Design review: a 69-residue minibinder against a malectin domain-containing protein

The most distinctive residue of this site is a leucine, held in a loop where a glycine and the first residue of a strand flank it, and greasy enough to need covering. It belongs to a malectin domain-containing protein from Planctomycetaceae, and the sequence used may be one domain of it.

Target sequence: MTARDHGWVASSGVTGLQTLTIRLDKTAKAPRSYTVRLHFCEPDDVKPGQRVFDVRLGGKSVLEEFDVMATTRTRPKAVVREFKKVTAATELTIDLVARTGTPLLNGVEIVAEDLNRE
Starting binder: NHIIIHIKKLEPNKGKKEVELKLKVEKEFNQPVTLKFKFGKKEVEVDVDDFKSDEEITNYLIKKFKEDQ

Predicted structure:
Amino acid sequence: MTARDHGWVASSGVTGLQTLTIRLDKTAKAPRSYTVRLHFCEPDDVKPGQRVFDVRLGGKSVLEEFDVMATTRTRPKAVVREFKKVTAATELTIDLVARTGTPLLNGVEIVAEDLNRE
Amino acid sequence: NHIIIHIKKLEPNKGKKEVELKLKVEKEFNQPVTLKFKFGKKEVEVDVDDFKSDEEITNYLIKKFKEDQ
Repeated sequence: MTARDHGWVASSGVTGLQTLTIRLDKTAKAPRSYTVRLHFCEPDDVKPGQRVFDVRLGGKSVLEEFDVMATTRTRPKAVVREFKKVTAATELTIDLVARTGTPLLNGVEIVAEDLNRE
Repeated sequence: NHIIIHIKKLEPNKGKKEVELKLKVEKEFNQPVTLKFKFGKKEVEVDVDDFKSDEEITNYLIKKFKEDQ
């Protein structure tokens, strides 16, 4: 197996985002509760099954074998997944684990929850 | 208390011979924010509040990704 050097860049390697860590308060002394929205929108002309990945949020698996094109059947079409009562102190970590292709993440919204309400 | 991170493209070394990175960070609260990205074994960290614009943040990240290639 050899990597091609003439005009090829990492098309066969894993170069997608694996982890995004968002540090909100470097000095936080206690955890806070957040609502997190993850946005996905397929940017490439791929078919269902060609980009598949898992997502962990704060260390917990929240999406498994996630496939935007299998969900939307068209592009570009946004998919949003919302998670409430996500606990974080100084930082929040999003892990993206590729199964096929590279992971995808187009947006992160983080909103502090005001009362830890249901 | 609202942070929005828009990631249009974040695929260094994609098969098109270029680094494509586009990032926009919106904050409604004046808290410092640090982002740390991991691609393979490469980790890049940026303090969002050290920069005056999203373009400067994007250029910084592109520079950091290129330094290890």

That leucine is the target's L17. After it runs a target strand, Q18 to R23, which paired with binder strand 34 to 39. A second target strand, N106 to A112, paired with the binder's first strand. Between these backbone ladders, binder L10, F37 and F39 covered L17, while I5 and L35 lay against I22. Every structure and every binding effect below was computed with a model that scores interfaces; none was measured.

H6R/P12Y was predicted to render the binder more potent at binding the target, so both changes were carried forward. H6 had only grazed the target's N106, and R6 made similarly light contact with H39, N106 and G107. P12 had no steady partner, whereas Y12 formed a backbone-to-backbone hydrogen bond with T15. Proline's ring limits backbone hydrogen bonding, which may be why the bond appeared only after the change.

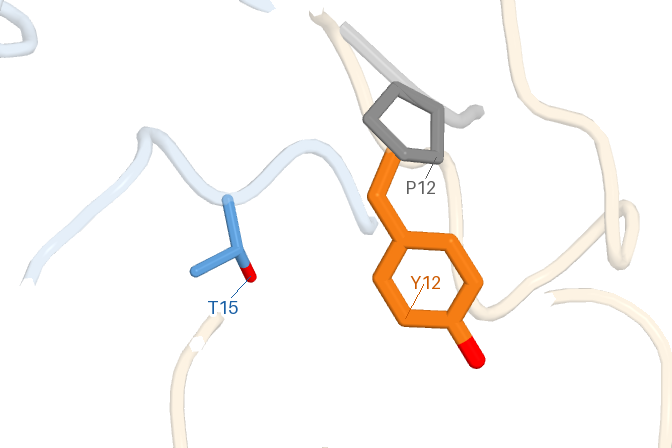
P12Y beside the target's T15, with the old side chain in gray, the new one in orange and the target in blue. Each close-up shows one of several predicted models, with close polar atoms joined by dashes; the description keeps to bonds found in a majority of the models.

Once L10F/Y12E/F37L was made, the binder was predicted to grip the target more loosely than the running best did, and the variant was dropped. F10 lost L10's contact with L17, and E12 lost the backbone bond to T15. L37 still reached L17 and L20, as F37 had. The binder also shifted on the target, so the three changes cannot be separated.

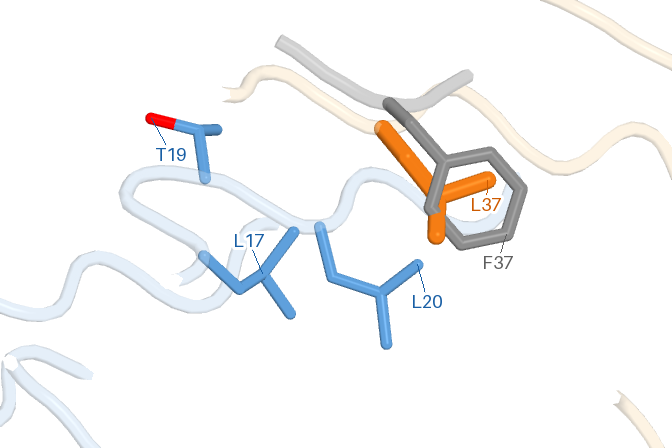
F37L near the target's L17, T19 and L20.

Introduced into the running best, I4H/L35V was a severe setback for predicted binding and was not kept. H4 still lay against E109, as I4 had. V35, however, lost L35's contact with I22 and only brushed L20 and T21. Valine's shorter side chain probably covers less of this greasy patch, though L10's contact with L17 went too.

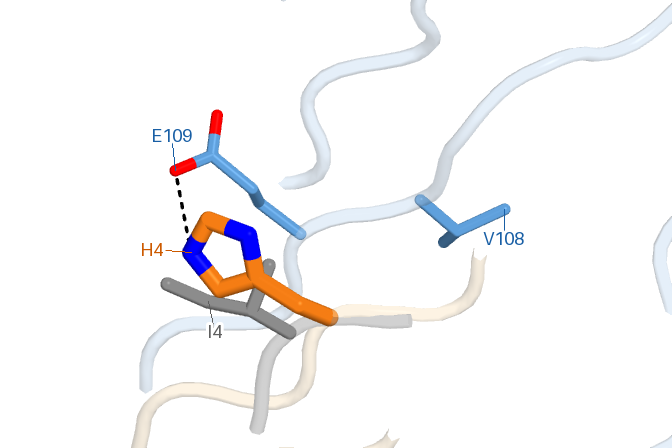
I4H near the target's V108 and E109.

T34W/F39Y was predicted to render the binder less potent at binding the target, and the running best stood. Nothing was lost at the changed positions: W34 kept T34's contacts with R23 and added T21, and Y39 still covered T15, G16 and L17. What disappeared was nearby, including Y12's backbone bond to T15 and E11's contacts with W8 and V14. Why it did is not clear from the contacts.

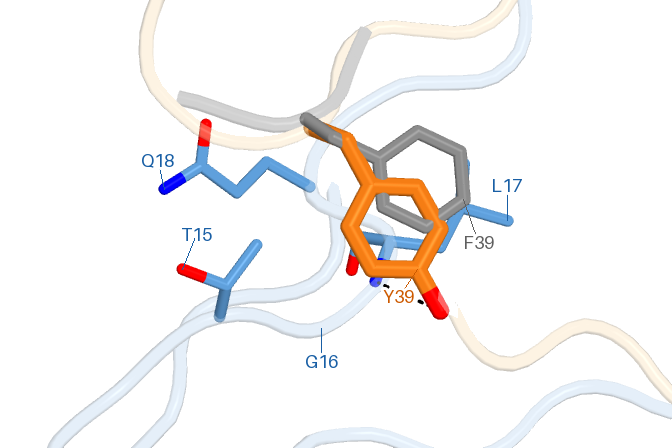
F39Y near the target's T15, G16, L17 and Q18.

Once E11Y/K36I was made, the binder was predicted to grip the target about as tightly as the running best did; neither change was carried forward. Y11 kept E11's contact with V14 but lost the one with W8. I36 held T21 just as K36 had, by backbone pairing and side-chain contact. That fits a position where the backbone does much of the work and a charge is not essential.

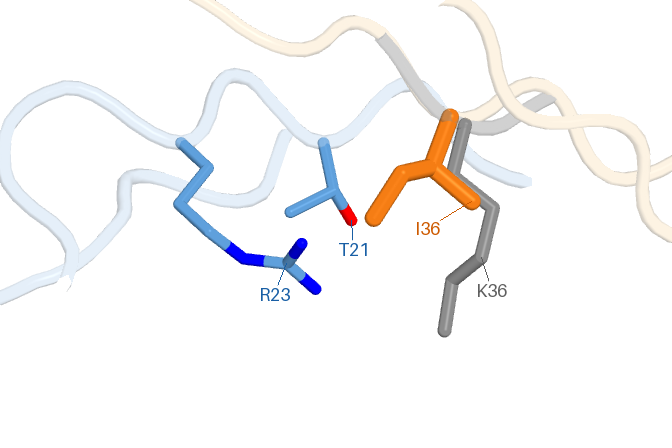
K36I near the target's T21 and R23.

I5Y/K9Y/N13H was, by prediction, a severe setback for binding, and it was set aside. I5 had rested on I22 and paired with V108 through its backbone; Y5 touched L24 and I110 instead. K9 gave up W8, and N13 gave up V14, for only light contacts elsewhere. The binder shifted and its first strand lost backbone bonds to A112 and N106. Tyrosine's bulk at position 5 is a plausible cause, but not an isolated one.

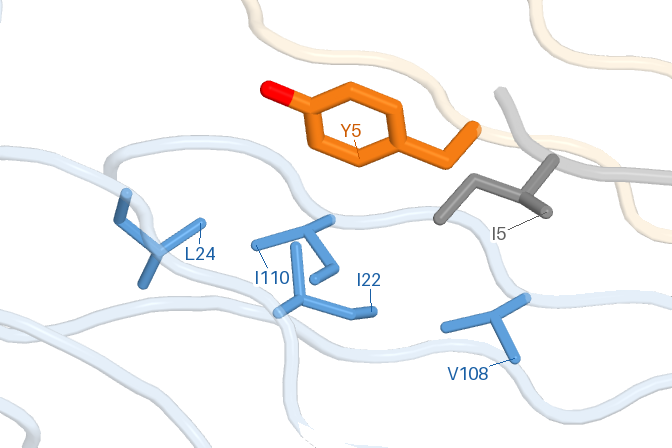
I5Y near the target's I22, L24, V108 and I110.

N1L/F37W/K38S was predicted to render the binder far less potent at binding the target, so the running best was unchanged. N1 had paired with A112, F37 had covered L17 and L20, and K38 had paired with Q18 and T19. The model could not settle on a reliable placement for the variant, so its contacts cannot say which change did the harm.

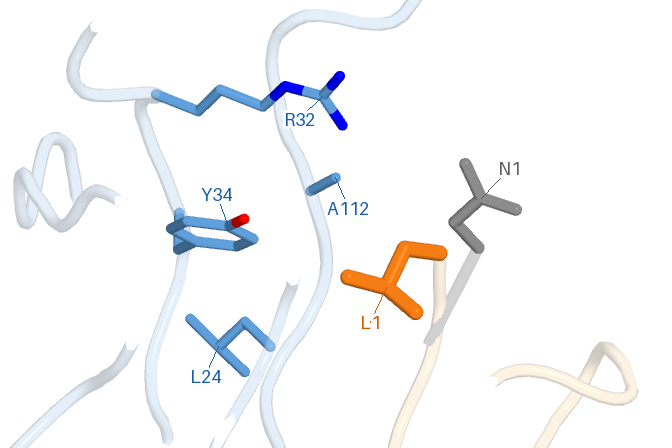
N1L near the target's L24, R32, Y34 and A112.

Once E20L/L35A was made, the binder was predicted to grip the target much more loosely than the running best did, and it was rejected. Position 20 touched nothing steadily before or after. At position 35, alanine lost leucine's contact with I22 and only skimmed L20 and T21. The smaller side chain probably left I22 poorly covered. F29's contact with L24 was lost as well.

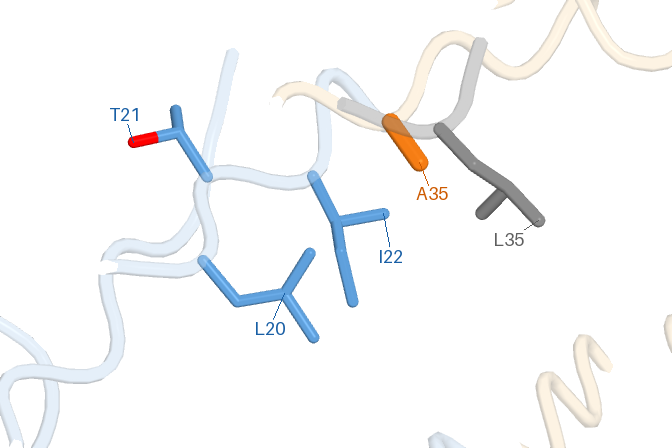
L35A near the target's L20, T21 and I22.

Introduced together, N13F/P32V was a severe setback for predicted binding, and neither change was retained. N13 had rested on V14, but F13 found no steady partner. V32 stayed on the fringe, near R23, L24 and K26, much as P32 had. E11 also lost W8 and V14. An exposed aromatic ring with nothing to cover may have been a cost, but the pair was not split.

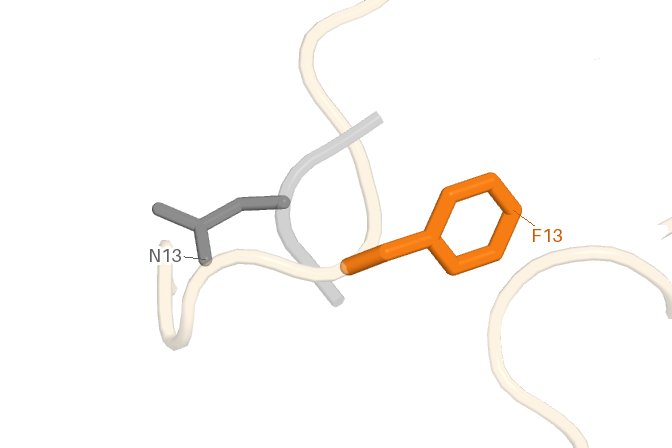
N13F, with the old binder laid onto the new pose; no target residue is close enough to be drawn.

I5Y/E20D was predicted to render the binder far less potent at binding the target, and it was not adopted. Y5 again left I22 for L24, and its backbone paired with I110 instead of V108. Position 20 again had no steady contact. The binder shifted, and L10 came away from L17. With position 20 so remote, the tyrosine is the likelier culprit.

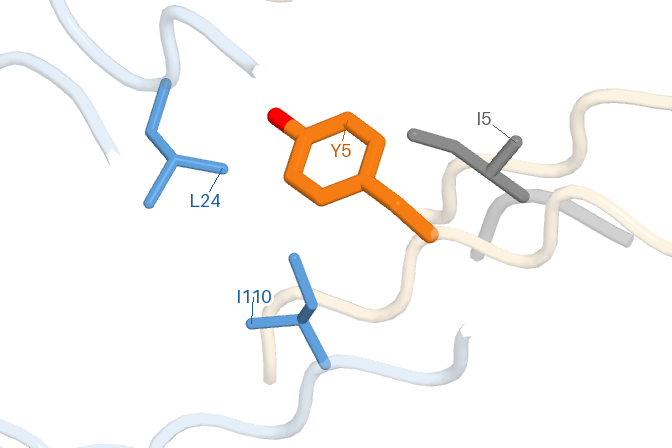
I5Y near the target's L24 and I110, with the old binder laid onto the new pose.

Once L35Y/F39L was made, the binder was predicted to grip the target much more loosely than the running best did, so it went no further. L35 had covered I22, and F39 had covered T15, G16 and L17. No trustworthy placement emerged for the variant, which leaves the two changes' shares unknown.

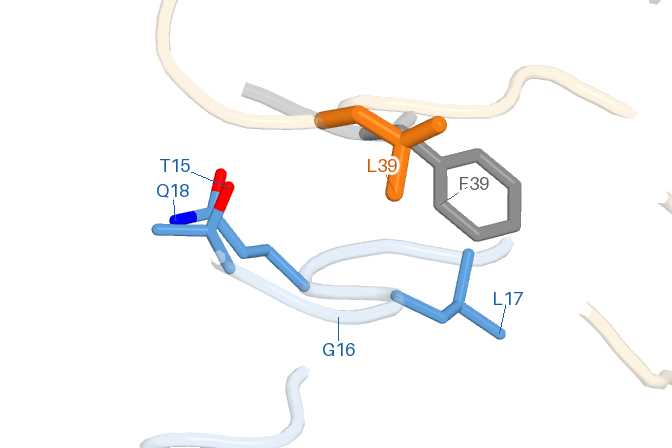
F39L near the target's T15, G16, L17 and Q18.

Introduced into the running best, N1Q/I3L/K14P was an improvement for predicted binding, and all three changes joined R6 and Y12 in the running best. Q1 kept N1's backbone bond to A112. L3 kept I3's backbone bond to I110 and added side-chain contact with it. P14 gave up K14's backbone bond to G13, so that bond seems dispensable here. The added greasy contact at I110 may have helped, though the three were never separated.

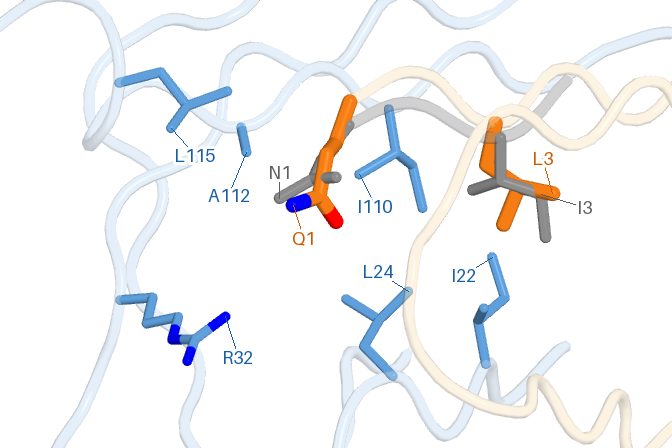
N1Q and I3L near the target's I22, L24, R32, I110, A112 and L115.

L3I/L10K was predicted to render the binder far less potent at binding the target, and L3 and L10 stayed. I3 kept the backbone bond to I110 but lost the side-chain contact. K10 lost L17 altogether, and the binder shifted. A charged lysine is a poor match for a greasy leucine, which probably mattered, even though E45 gained a salt bridge with R23.

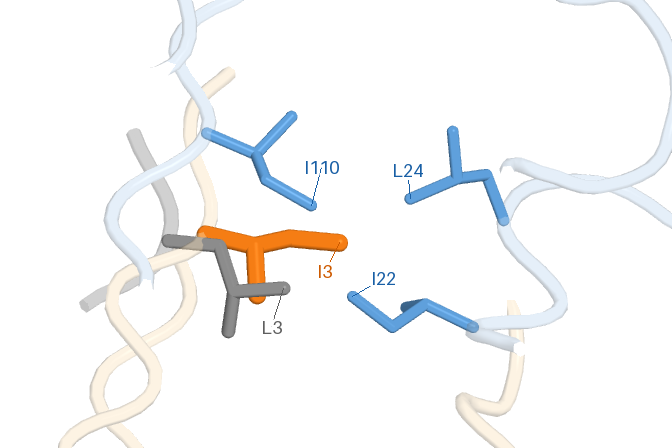
L3I near the target's I22, L24 and I110.

Once I5L/Y12V/F29D was made, the binder was predicted to grip the target much more loosely than the running best did, and it was discarded. L5 still touched I22, but its backbone paired with I110 rather than V108. V12 lost Y12's light contact with V14 and T15, and D29 lost F29's contact with L24 and Y34. The first strand's pairing had shifted; which change moved it is unresolved.

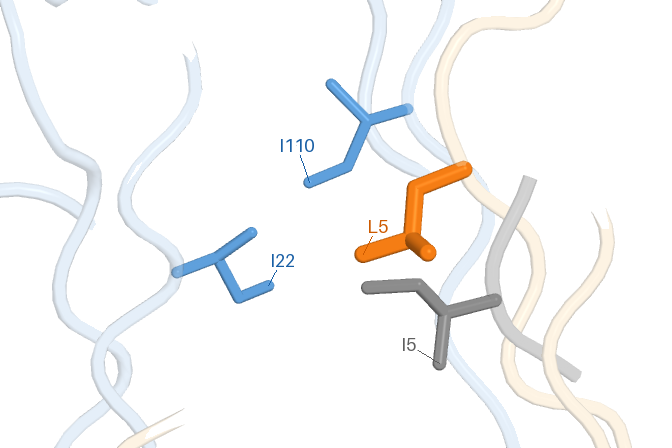
I5L near the target's I22 and I110, with the old binder laid onto the new pose.

Introduced together, Q1E/L10K/Y12R was a severe setback for predicted binding, and the running best kept its residues. E1 held the backbone bond to A112 and gained a salt bridge with R32. K10 again lost L17, and R12 lost Y12's light touch on V14 and T15. The new salt bridge evidently did not make up for the rest, and the charge placed near L17 is a likely part of the cost.

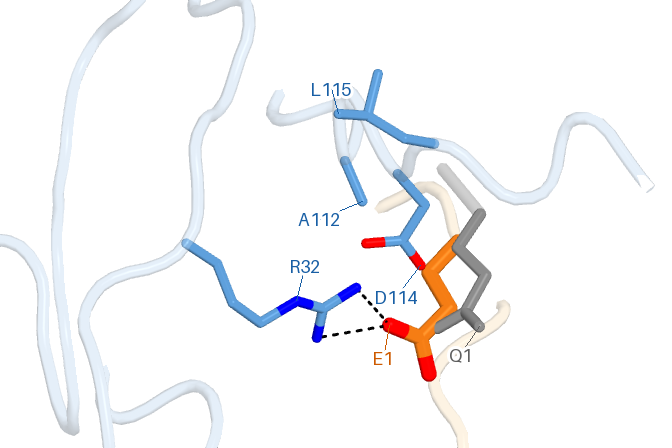
Q1E near the target's R32, A112, D114 and L115.

L10F/F39S was predicted to render the binder more potent at binding the target, and both changes were carried forward. F10 covered G16 as well as L17, where L10 had reached L17 alone. S39 gave up F39's greasy contact with those residues, but its side chain hydrogen-bonded to T15 and to the backbone of G16. F10 had found no steady contact earlier, when F39 was present; the smaller serine may have made room for it.

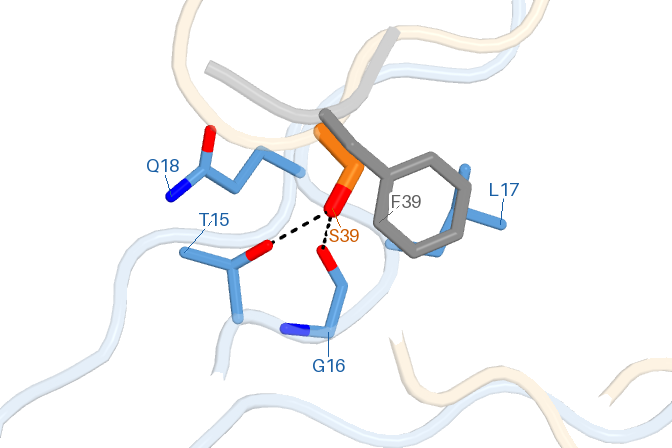
F39S near the target's T15, G16, L17 and Q18.

Once I7L/E11Y was made, the binder was predicted to grip the target about as tightly as the running best did, and it was not carried forward. L7 kept I7's backbone bonds to N106 but lost its side-chain contact. Y11 removed E11's negative charge from beside D44 and touched V14. Y12 lost one of its bonds to T15, so gains and losses may have offset each other.

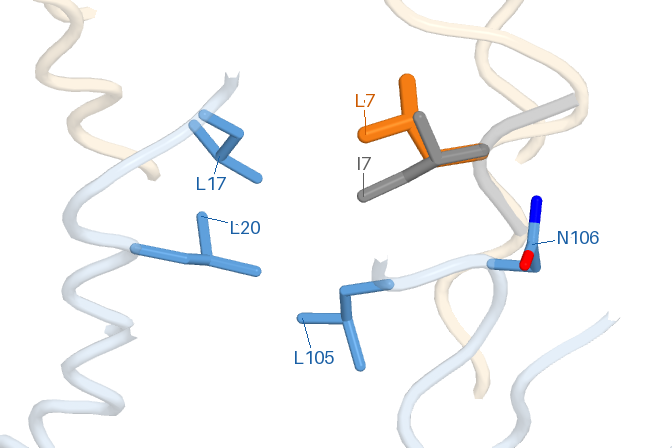
I7L near the target's L17, L20, L105 and N106.

Introduced into the running best, Y12S/G40T was a severe setback for predicted binding, and it was turned down. S12 lost both of Y12's backbone hydrogen bonds to T15 and only grazed that residue. T40 kept G40's backbone bond to Q18. S39 also lost its bond to the backbone of G16. Position 12 showed the clearer local loss, but G40T was not tested alone.

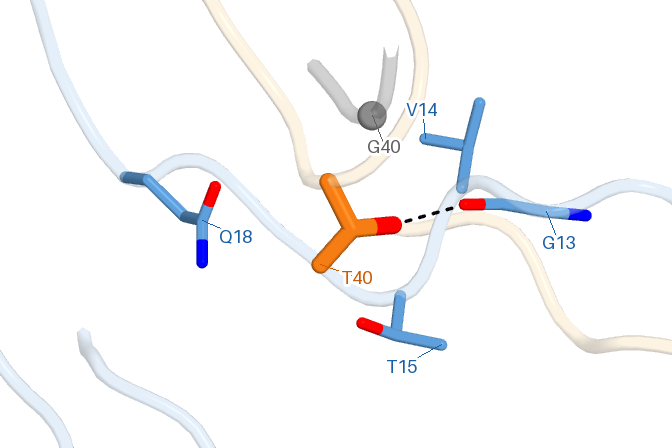
G40T near the target's G13, V14, T15 and Q18.

The overall best was therefore the variant that brought in L10F/F39S, on top of H6R, P12Y, N1Q, I3L and K14P. It was predicted to bind far better than the starting design.

Final binder: QHLIIRIKKFEYNPGKKEVELKLKVEKEFNQPVTLKFKSGKKEVEVDVDDFKSDEEITNYLIKKFKEDQ

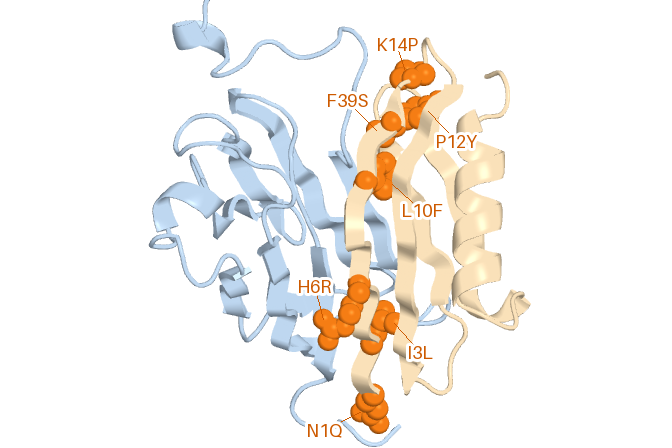
The whole final complex, with the target in pale blue, the binder in pale orange and the side chains that differ from the start as orange spheres.

The predictions favor a binder that pairs with both target strands and fills the greasy ground between them. Positions 1, 3, 5 and 7 carry the pairing along A112 to N106, and positions 34, 36 and 38 carry it along R23 to Q18. At position 5, keep isoleucine: tyrosine twice, and leucine once, came with a changed pairing and a large predicted loss. At position 35, keep leucine over I22, since valine, alanine and tyrosine all appeared in much weaker variants. Position 3 favors leucine, which reaches I110. Around L17, the best combination was phenylalanine at 10, F37 kept, and a small polar serine at 39 bonding to T15 and G16. Phenylalanine at 10 did not help while F39 was there, and lysine at 10 twice accompanied a large loss. Position 12 favors tyrosine for its backbone bonds to T15; glutamate, valine, arginine and serine all came in weaker variants. Positions 11 and 36 look tolerant, as E11Y and K36I were part of neutral variants. What to avoid is charge against L17, a shortened side chain over I22, and bulk at position 5 that could push the first strand out of line. Most changes were tested in groups, so these are leanings to test, not rules.